Scientist: Our nanobody covers a largely helical, hydrophobic surface, edged with charged residues, on the lysozyme inhibitor LprI N-terminal domain-containing protein from Nitratifractor.

The target is: MKIFPRFIAGVFLSTALWAMPSDYCPQPPWCSTDWSLLSPGERTVCSDEILSIEDNLLSSIYRHLQFYPSIDVDALRLEEKAWLRRRNRIADRDELMLFYLERIRVLAERLARARRMR

The starting binder is: QVQLQESGGGLVQPGGSLRLSCAASGRLSSNYSVSWFRQAPGKEREFVAVALVVPDVTFYADSVQGRFTVSRDDAKNTVYLQMNSLKPEDTAVYYCAILDHPSPRRVYLYWGQGTQVTVSS

Predicted structure:
């Protein structure tokens, strides 16, 4: 008995159904990675529509900040790395939502100030 | 309970303009964001633009920066997406979404039903 097609049909069908794109909002680009390689926080973001929107928004603010002369880009990058390390350890959806909202508020305020400065 | 009503989609030639509207019915807090997303046939839904109310800032996807503008009319409880210099690549269903967060622990997400934009000669 030498051929077992079950690995092909069963596994691919289950994987395909679970890999369907989000119908609610775009996941962050890094959610296309094998989820077994993601941290608890990253998995929570990729599986939640609100957190996915908040991550896209935060990423957009972060990228835009880097174009303003008043922003120390190296310091901002270090802050973001530290923030991401803490984010990656938070698996609880509600706790993670609060963590994202506070960060969005902080960075959006810095961007608004940077836009006003000469 | 908030409901979103999108309008302004249609057929336009390349280089043309359209203005999409997203009218919110019901009560929003003073702290919300309005996002625009689009989905082209056979593609994943993608981010287009977002406007925060507090602070008052806007952001755009790189593919639309300089061509699209978000604005709002607080008296009409309506947010707009002005789309100029339209390209065939902008053909998609456009969705507005409101993320209303009256407090850090209370966050509500509302979606519109979408409006079709078709850019074709």
């Amino acid at each position: 008995m030498k051929i077992f097609p079950r690995f092909i049909a069963g596994v691919f069908l289950s994987t395909a159904l679970w890999a369907m794109p989000s119908d609610y909002c775009p996941q962050p680009p890094w959610c296309s990675t094998d989820w077994s390689l993601l941290s608890p926080g990253e998995r929570t973001v990729c599986s939640d529509e609100i957190l996915s929107i908040e991550d896209n928004l935060l990423s957009s603010i972060y990228r835009h900040l880097q174009f303003y002369p008043s922003i120390d880009v190296d310091a901002l990058r270090l802050e973001e790395k530290a923030w991401l390390r803490r984010r990656n350890r938070i698996a609880d959806r509600d706790e993670l939502m609060l963590f994202y909202l506070e960060r969005i508020r902080v960075l959006a305020e810095r961007l608004a100030r940077a836009r006003r400065m000469r | 309970q908030v409901q979103l009503q999108e309008s302004g989609g249609g057929l336009v030639q390349p280089g043309g303009s359209l203005r999409l509207s997203c009218a919110a019915s019901g009560r929003l807090s003073s702290n919300y964001s309005v996002s625009w997303f689009r989905q082209a046939p056979g593609k994943e839904r993608e981010f287009v633009a977002v406007a925060l109310v507090v602070p008052d800032v806007t952001f755009y996807a790189d593919s639309v920066q300089g061509r699209f503008t978000v604005s709002r009319d607080d008296a009409k409880n309506t947010v707009y997406l002005q789309m100029n210099s339209l390209k065939p690549e902008d053909t998609a269903v456009y969705y507005c979404a409101i993320l209303d967060h009256p407090s850090p622990r209370r966050v509500y997400l509302y979606w519109g039903q979408g409006t079709q934009v078709t850019v074709s000669s």

Colleague: Every structure and effect on binding here is computed, not measured. The binder's CDR2 loop lies against target L57, I61 and the helix around A108, while CDR3 covers target I50, I53 and L101.

Scientist: Binder N31, in CDR1, makes no steady target contact. Does N31I compromise recognition?

Colleague: No, predicted recognition improves greatly, and this becomes the working design. Isoleucine makes no steady contact either, but neighbouring Y32 now meets target L101 and hydrogen-bonds to its backbone. The benefit may be indirect, through how the loop sits.

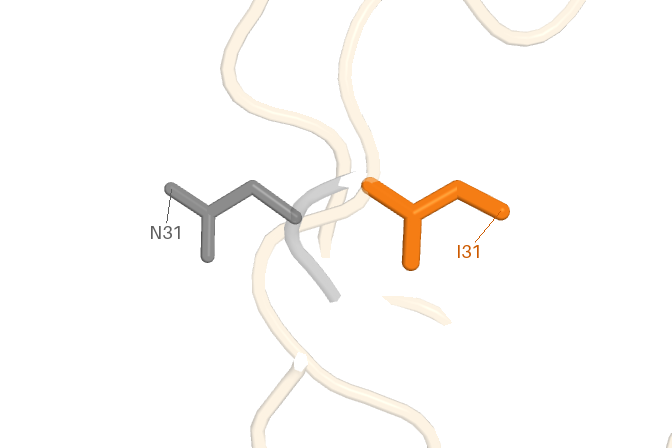
N31I, with no target residue near enough to draw; close-ups show old side chains gray, new ones orange and target residues blue. The close-ups each come from a single predicted structure, whose polar contacts are dashed; the text counts only contacts that most of the models share.

Scientist: Binder Y32 also touches target I104 and R105. Where does Y32W land relative to the working design?

Colleague: Below it, in the prediction. Tryptophan reaches target L57, L101 and I104 but gives up R105 and the hydrogen bond, which may matter in this setting.

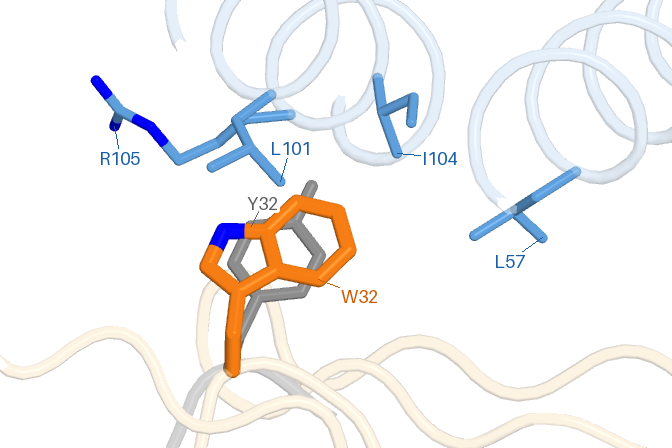
Y32W beside target L57, L101, I104 and R105.

Scientist: Binder F59, in CDR2, rests on target L57, I61 and L111. Is F59P harmful or helpful?

Colleague: Harmful, the prediction suggests. Proline only grazes target R115, the binder shifts, and its Y32 and T58 lose hydrogen bonds. Proline's constrained backbone may distort this stretch.

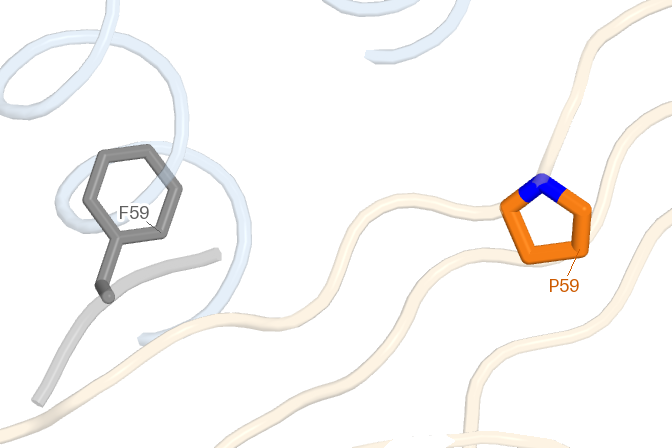
F59P, with the old binder laid onto the new pose and no target residue near enough to draw.

Scientist: Binder V57, also in CDR2, brushes target A108, L111, A112 and R115. Does V57D compromise recognition?

Colleague: Yes, predicted recognition suffers badly, and the binder has no reliable placement. Despite the nearby arginine, this mostly nonpolar patch probably cannot compensate for stripping water from a carboxylate.

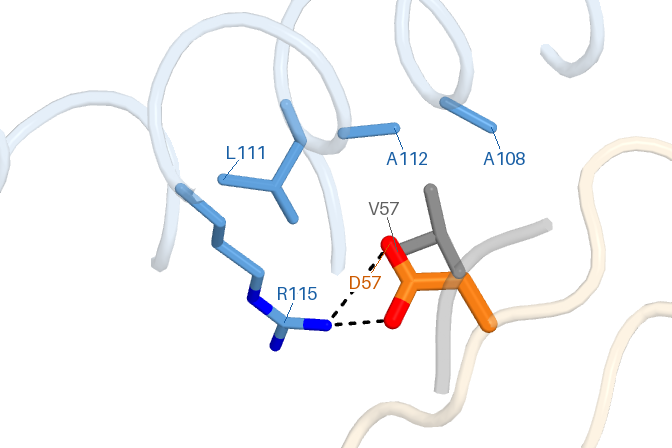
V57D beside target A108, L111, A112 and R115.

Scientist: Binder P55, in the same loop, sits against target A108 and E109. Where does P55I land?

Colleague: Far below the working design, with no trustworthy pose predicted. Isoleucine may be too bulky here.

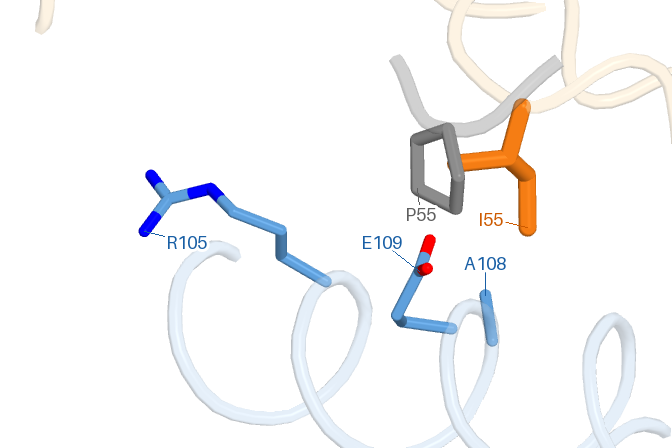
P55I beside target R105, A108 and E109.

Scientist: Binder L99, in CDR3, contacts target I50. Does L99P harm or help?

Colleague: It is predicted to do great harm, leaving the docking uncertain. Proline shortens a hydrophobic side chain and removes a backbone hydrogen-bond donor, possibly unsettling the loop's base.

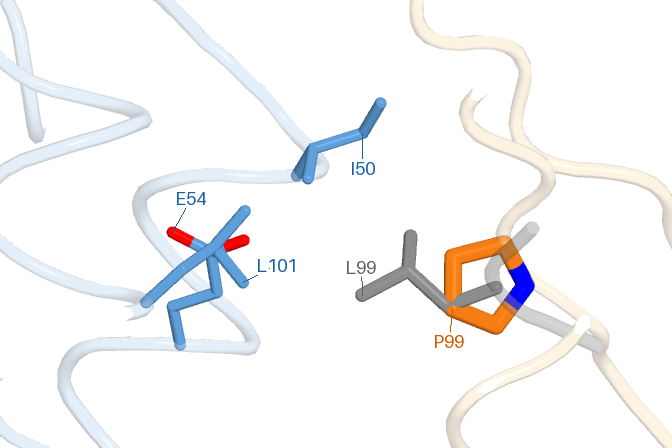
L99P laid onto the earlier pose, beside target I50, E54 and L101.

Scientist: F59S removes the binder's ring from target L57, I61 and L111. Does that compromise recognition?

Colleague: No, predicted recognition improves, and F59S joins N31I in the working design. Serine hydrogen-bonds to target S60 and H64. In the binder's framework, F37 gains target I53, and F47 gains target N56 and L57. A small polar residue may let the framework settle closer.

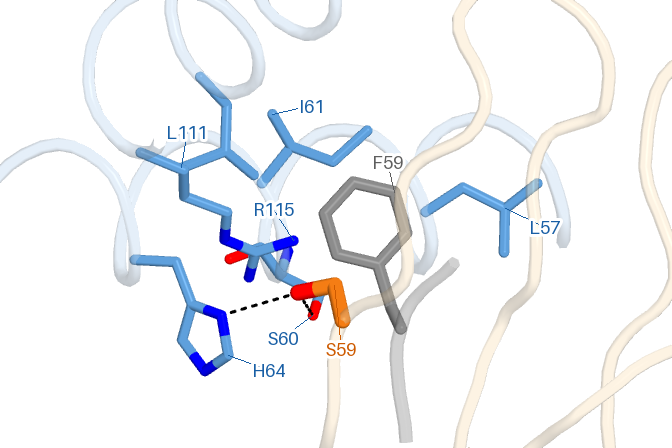
F59S beside target L57, S60, I61, H64 and L111.

Scientist: Binder Y32 now touches target L101 and I104, keeping its hydrogen bond. Where does the Y32V variant land?

Colleague: Far below the working design, as modelled. Valine scarcely reaches target L101, and the pose moves. Its branching next to the backbone may suit this loop poorly.

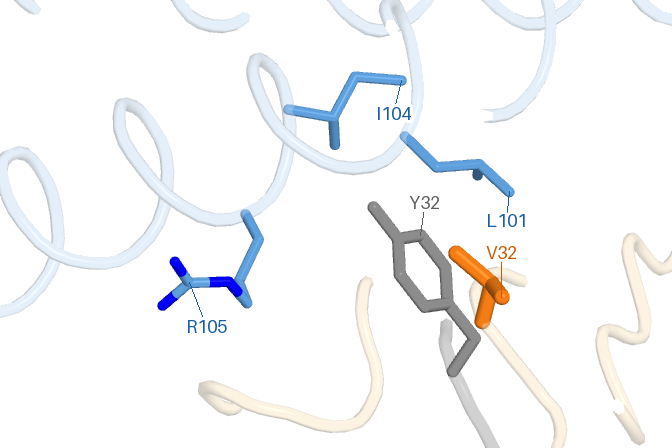
Y32V beside target L101, I104 and R105.

Scientist: Binder L52, in CDR2, leans on target I104. Is L52D harmful or helpful?

Colleague: Very harmful, by the prediction, and no convincing pose emerges. The likely cost is a charge among hydrophobic side chains.

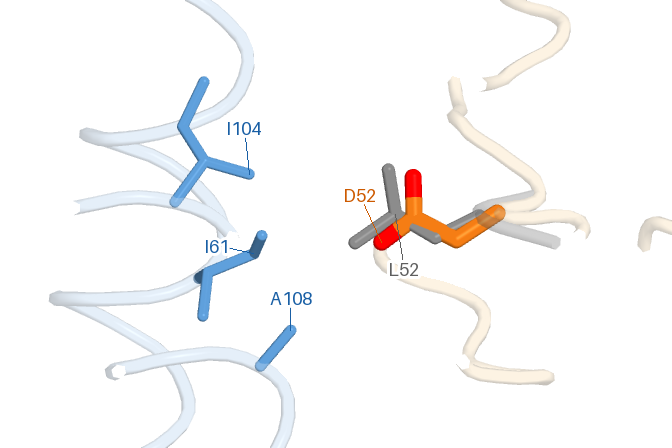
L52D laid onto the earlier pose, beside target I61, I104 and A108.

Scientist: Binder L109, in CDR3, nestles against target E49, I50 and I53. Does L109Y compromise recognition?

Colleague: Yes, severely in the prediction, which yields no dependable complex. Tyrosine's longer, rigid side chain may not fit where leucine does.

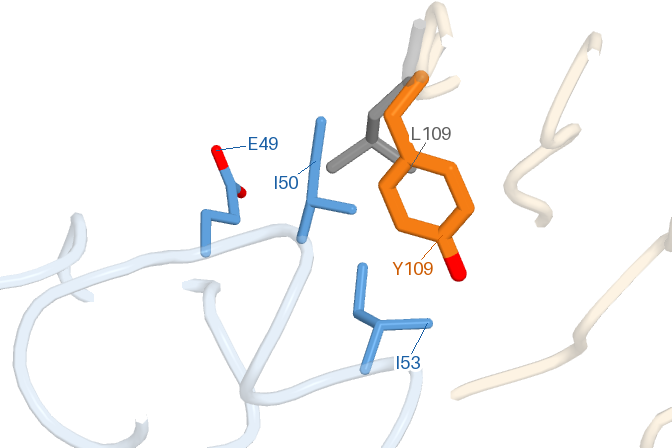
L109Y laid onto the earlier pose, beside target E49, I50 and I53.

Scientist: Y32N puts a small amide in place of the binder's ring on target L101 and I104. Where does it land?

Colleague: On par in the prediction, so tyrosine stays. Asparagine only skims target L101, while binder S59 gains packing against target S60. Valine loses much the same contacts and fares far worse, so those contacts don't explain the difference.

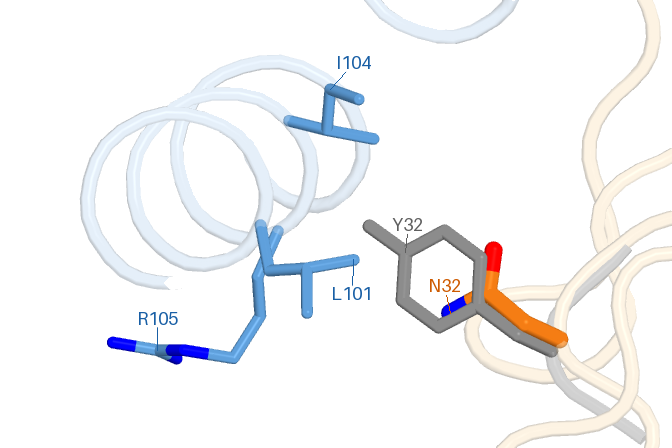
Y32N beside target L101, I104 and R105.

Scientist: L52R puts a positive charge where the binder's leucine meets target I104. Harmful or helpful?

Colleague: Strongly harmful, as computed, with no settled placement. Since both charges fare badly, this site probably needs a nonpolar side chain.

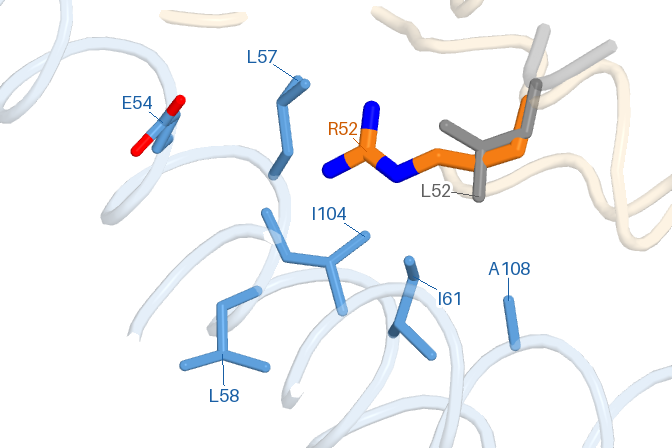
L52R laid onto the earlier pose, beside target E54, L57, I61 and I104.

Scientist: With S59 present, Y32W again replaces the binder tyrosine touching target L101 and I104. Does it compromise recognition?

Colleague: No, predicted recognition is essentially unaffected, and the working design stands. Tryptophan touches both and adds target L57, but lacks the hydrogen bond, and binder L52 loses target I104. The earlier penalty seems to depend on the surrounding sequence.

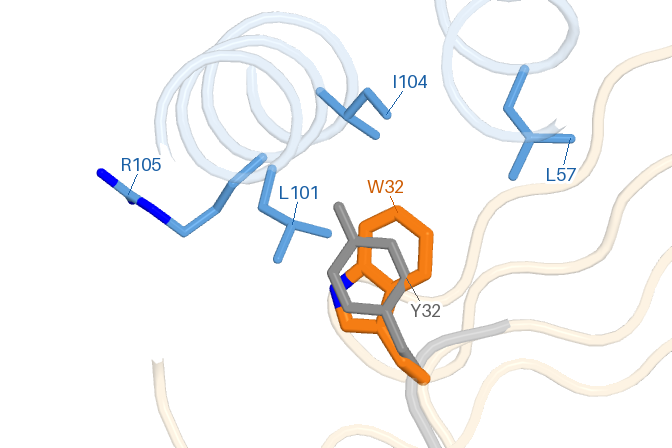
Y32W beside target L57, L101, I104 and R105.

Scientist: Binder S33, in CDR1, lightly contacts target L57. Where does S33P land?

Colleague: Far below the working design, with no credible pose predicted. With so little contact to lose, backbone strain is the likelier cause.

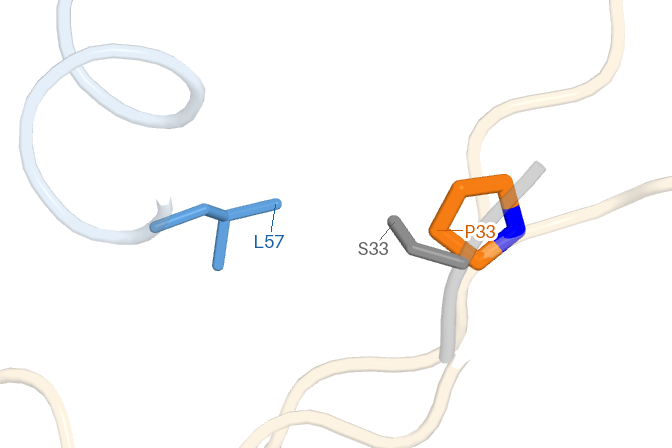
S33P laid onto the earlier pose, beside target L57.

Scientist: Binder V50, in CDR2, presses on target L57. Is V50P harmful or helpful?

Colleague: Very harmful, the prediction indicates. Proline touches target L57 and S60, but the binder moves: its F47 loses both, and its Y32 loses packing against target L101. An altered backbone may displace these neighbours.

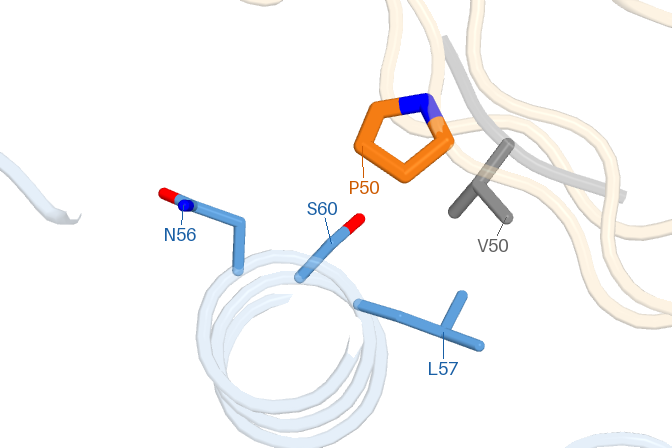
V50P, with the old binder laid onto the new pose, beside target N56, L57 and S60.

Scientist: P55V replaces the binder proline on target A108 and E109. Does this change compromise recognition?

Colleague: No, predicted recognition improves, and the change is kept. Valine retains target E109, while binder V57 takes up target A108. Being one carbon smaller than isoleucine, valine may fit where that residue cannot.

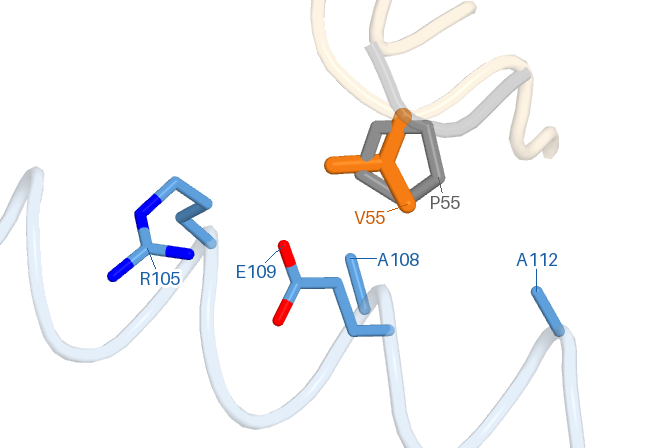
P55V beside target R105, A108, E109 and A112.

Scientist: Which design comes out best overall?

Colleague: The one carrying N31I, P55V and F59S, with a confidently modelled interface, predicted to be far better than the start.

Its sequence is: QVQLQESGGGLVQPGGSLRLSCAASGRLSSIYSVSWFRQAPGKEREFVAVALVVVDVTSYADSVQGRFTVSRDDAKNTVYLQMNSLKPEDTAVYYCAILDHPSPRRVYLYWGQGTQVTVSS

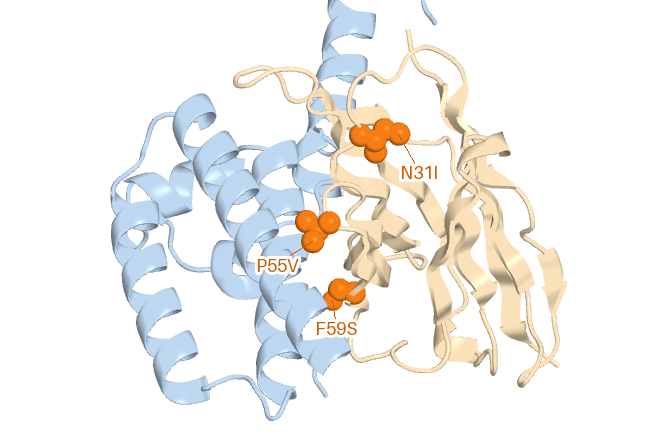
The final complex, with the target pale blue, the binder pale orange and side chains that differ from the start as orange spheres.

Scientist: What does this target want from a binder?

Colleague: The predictions favor moderately sized hydrophobic side chains against its helices: binder V50 on target L57, L52 on I61 and I104, V57 on A108 and A112, and L99 and L109 around I53. The binder's framework aromatics F37, F47 and W111 extend that cover.

Polar contacts border it, with binder S59 bonding to target S60 and H64, T58's backbone to R115, D62 to R63, and W111 to E49. On the binder, valine is favored at 55 and isoleucine at 31, the latter apparently acting indirectly. With S59 present, position 32 accepts tyrosine, tryptophan or asparagine, but not valine.

The predictions argue against charge at binder position 52, aspartate at 57, isoleucine at 55, tyrosine at 109, and proline at 33, 50, 59 or 99.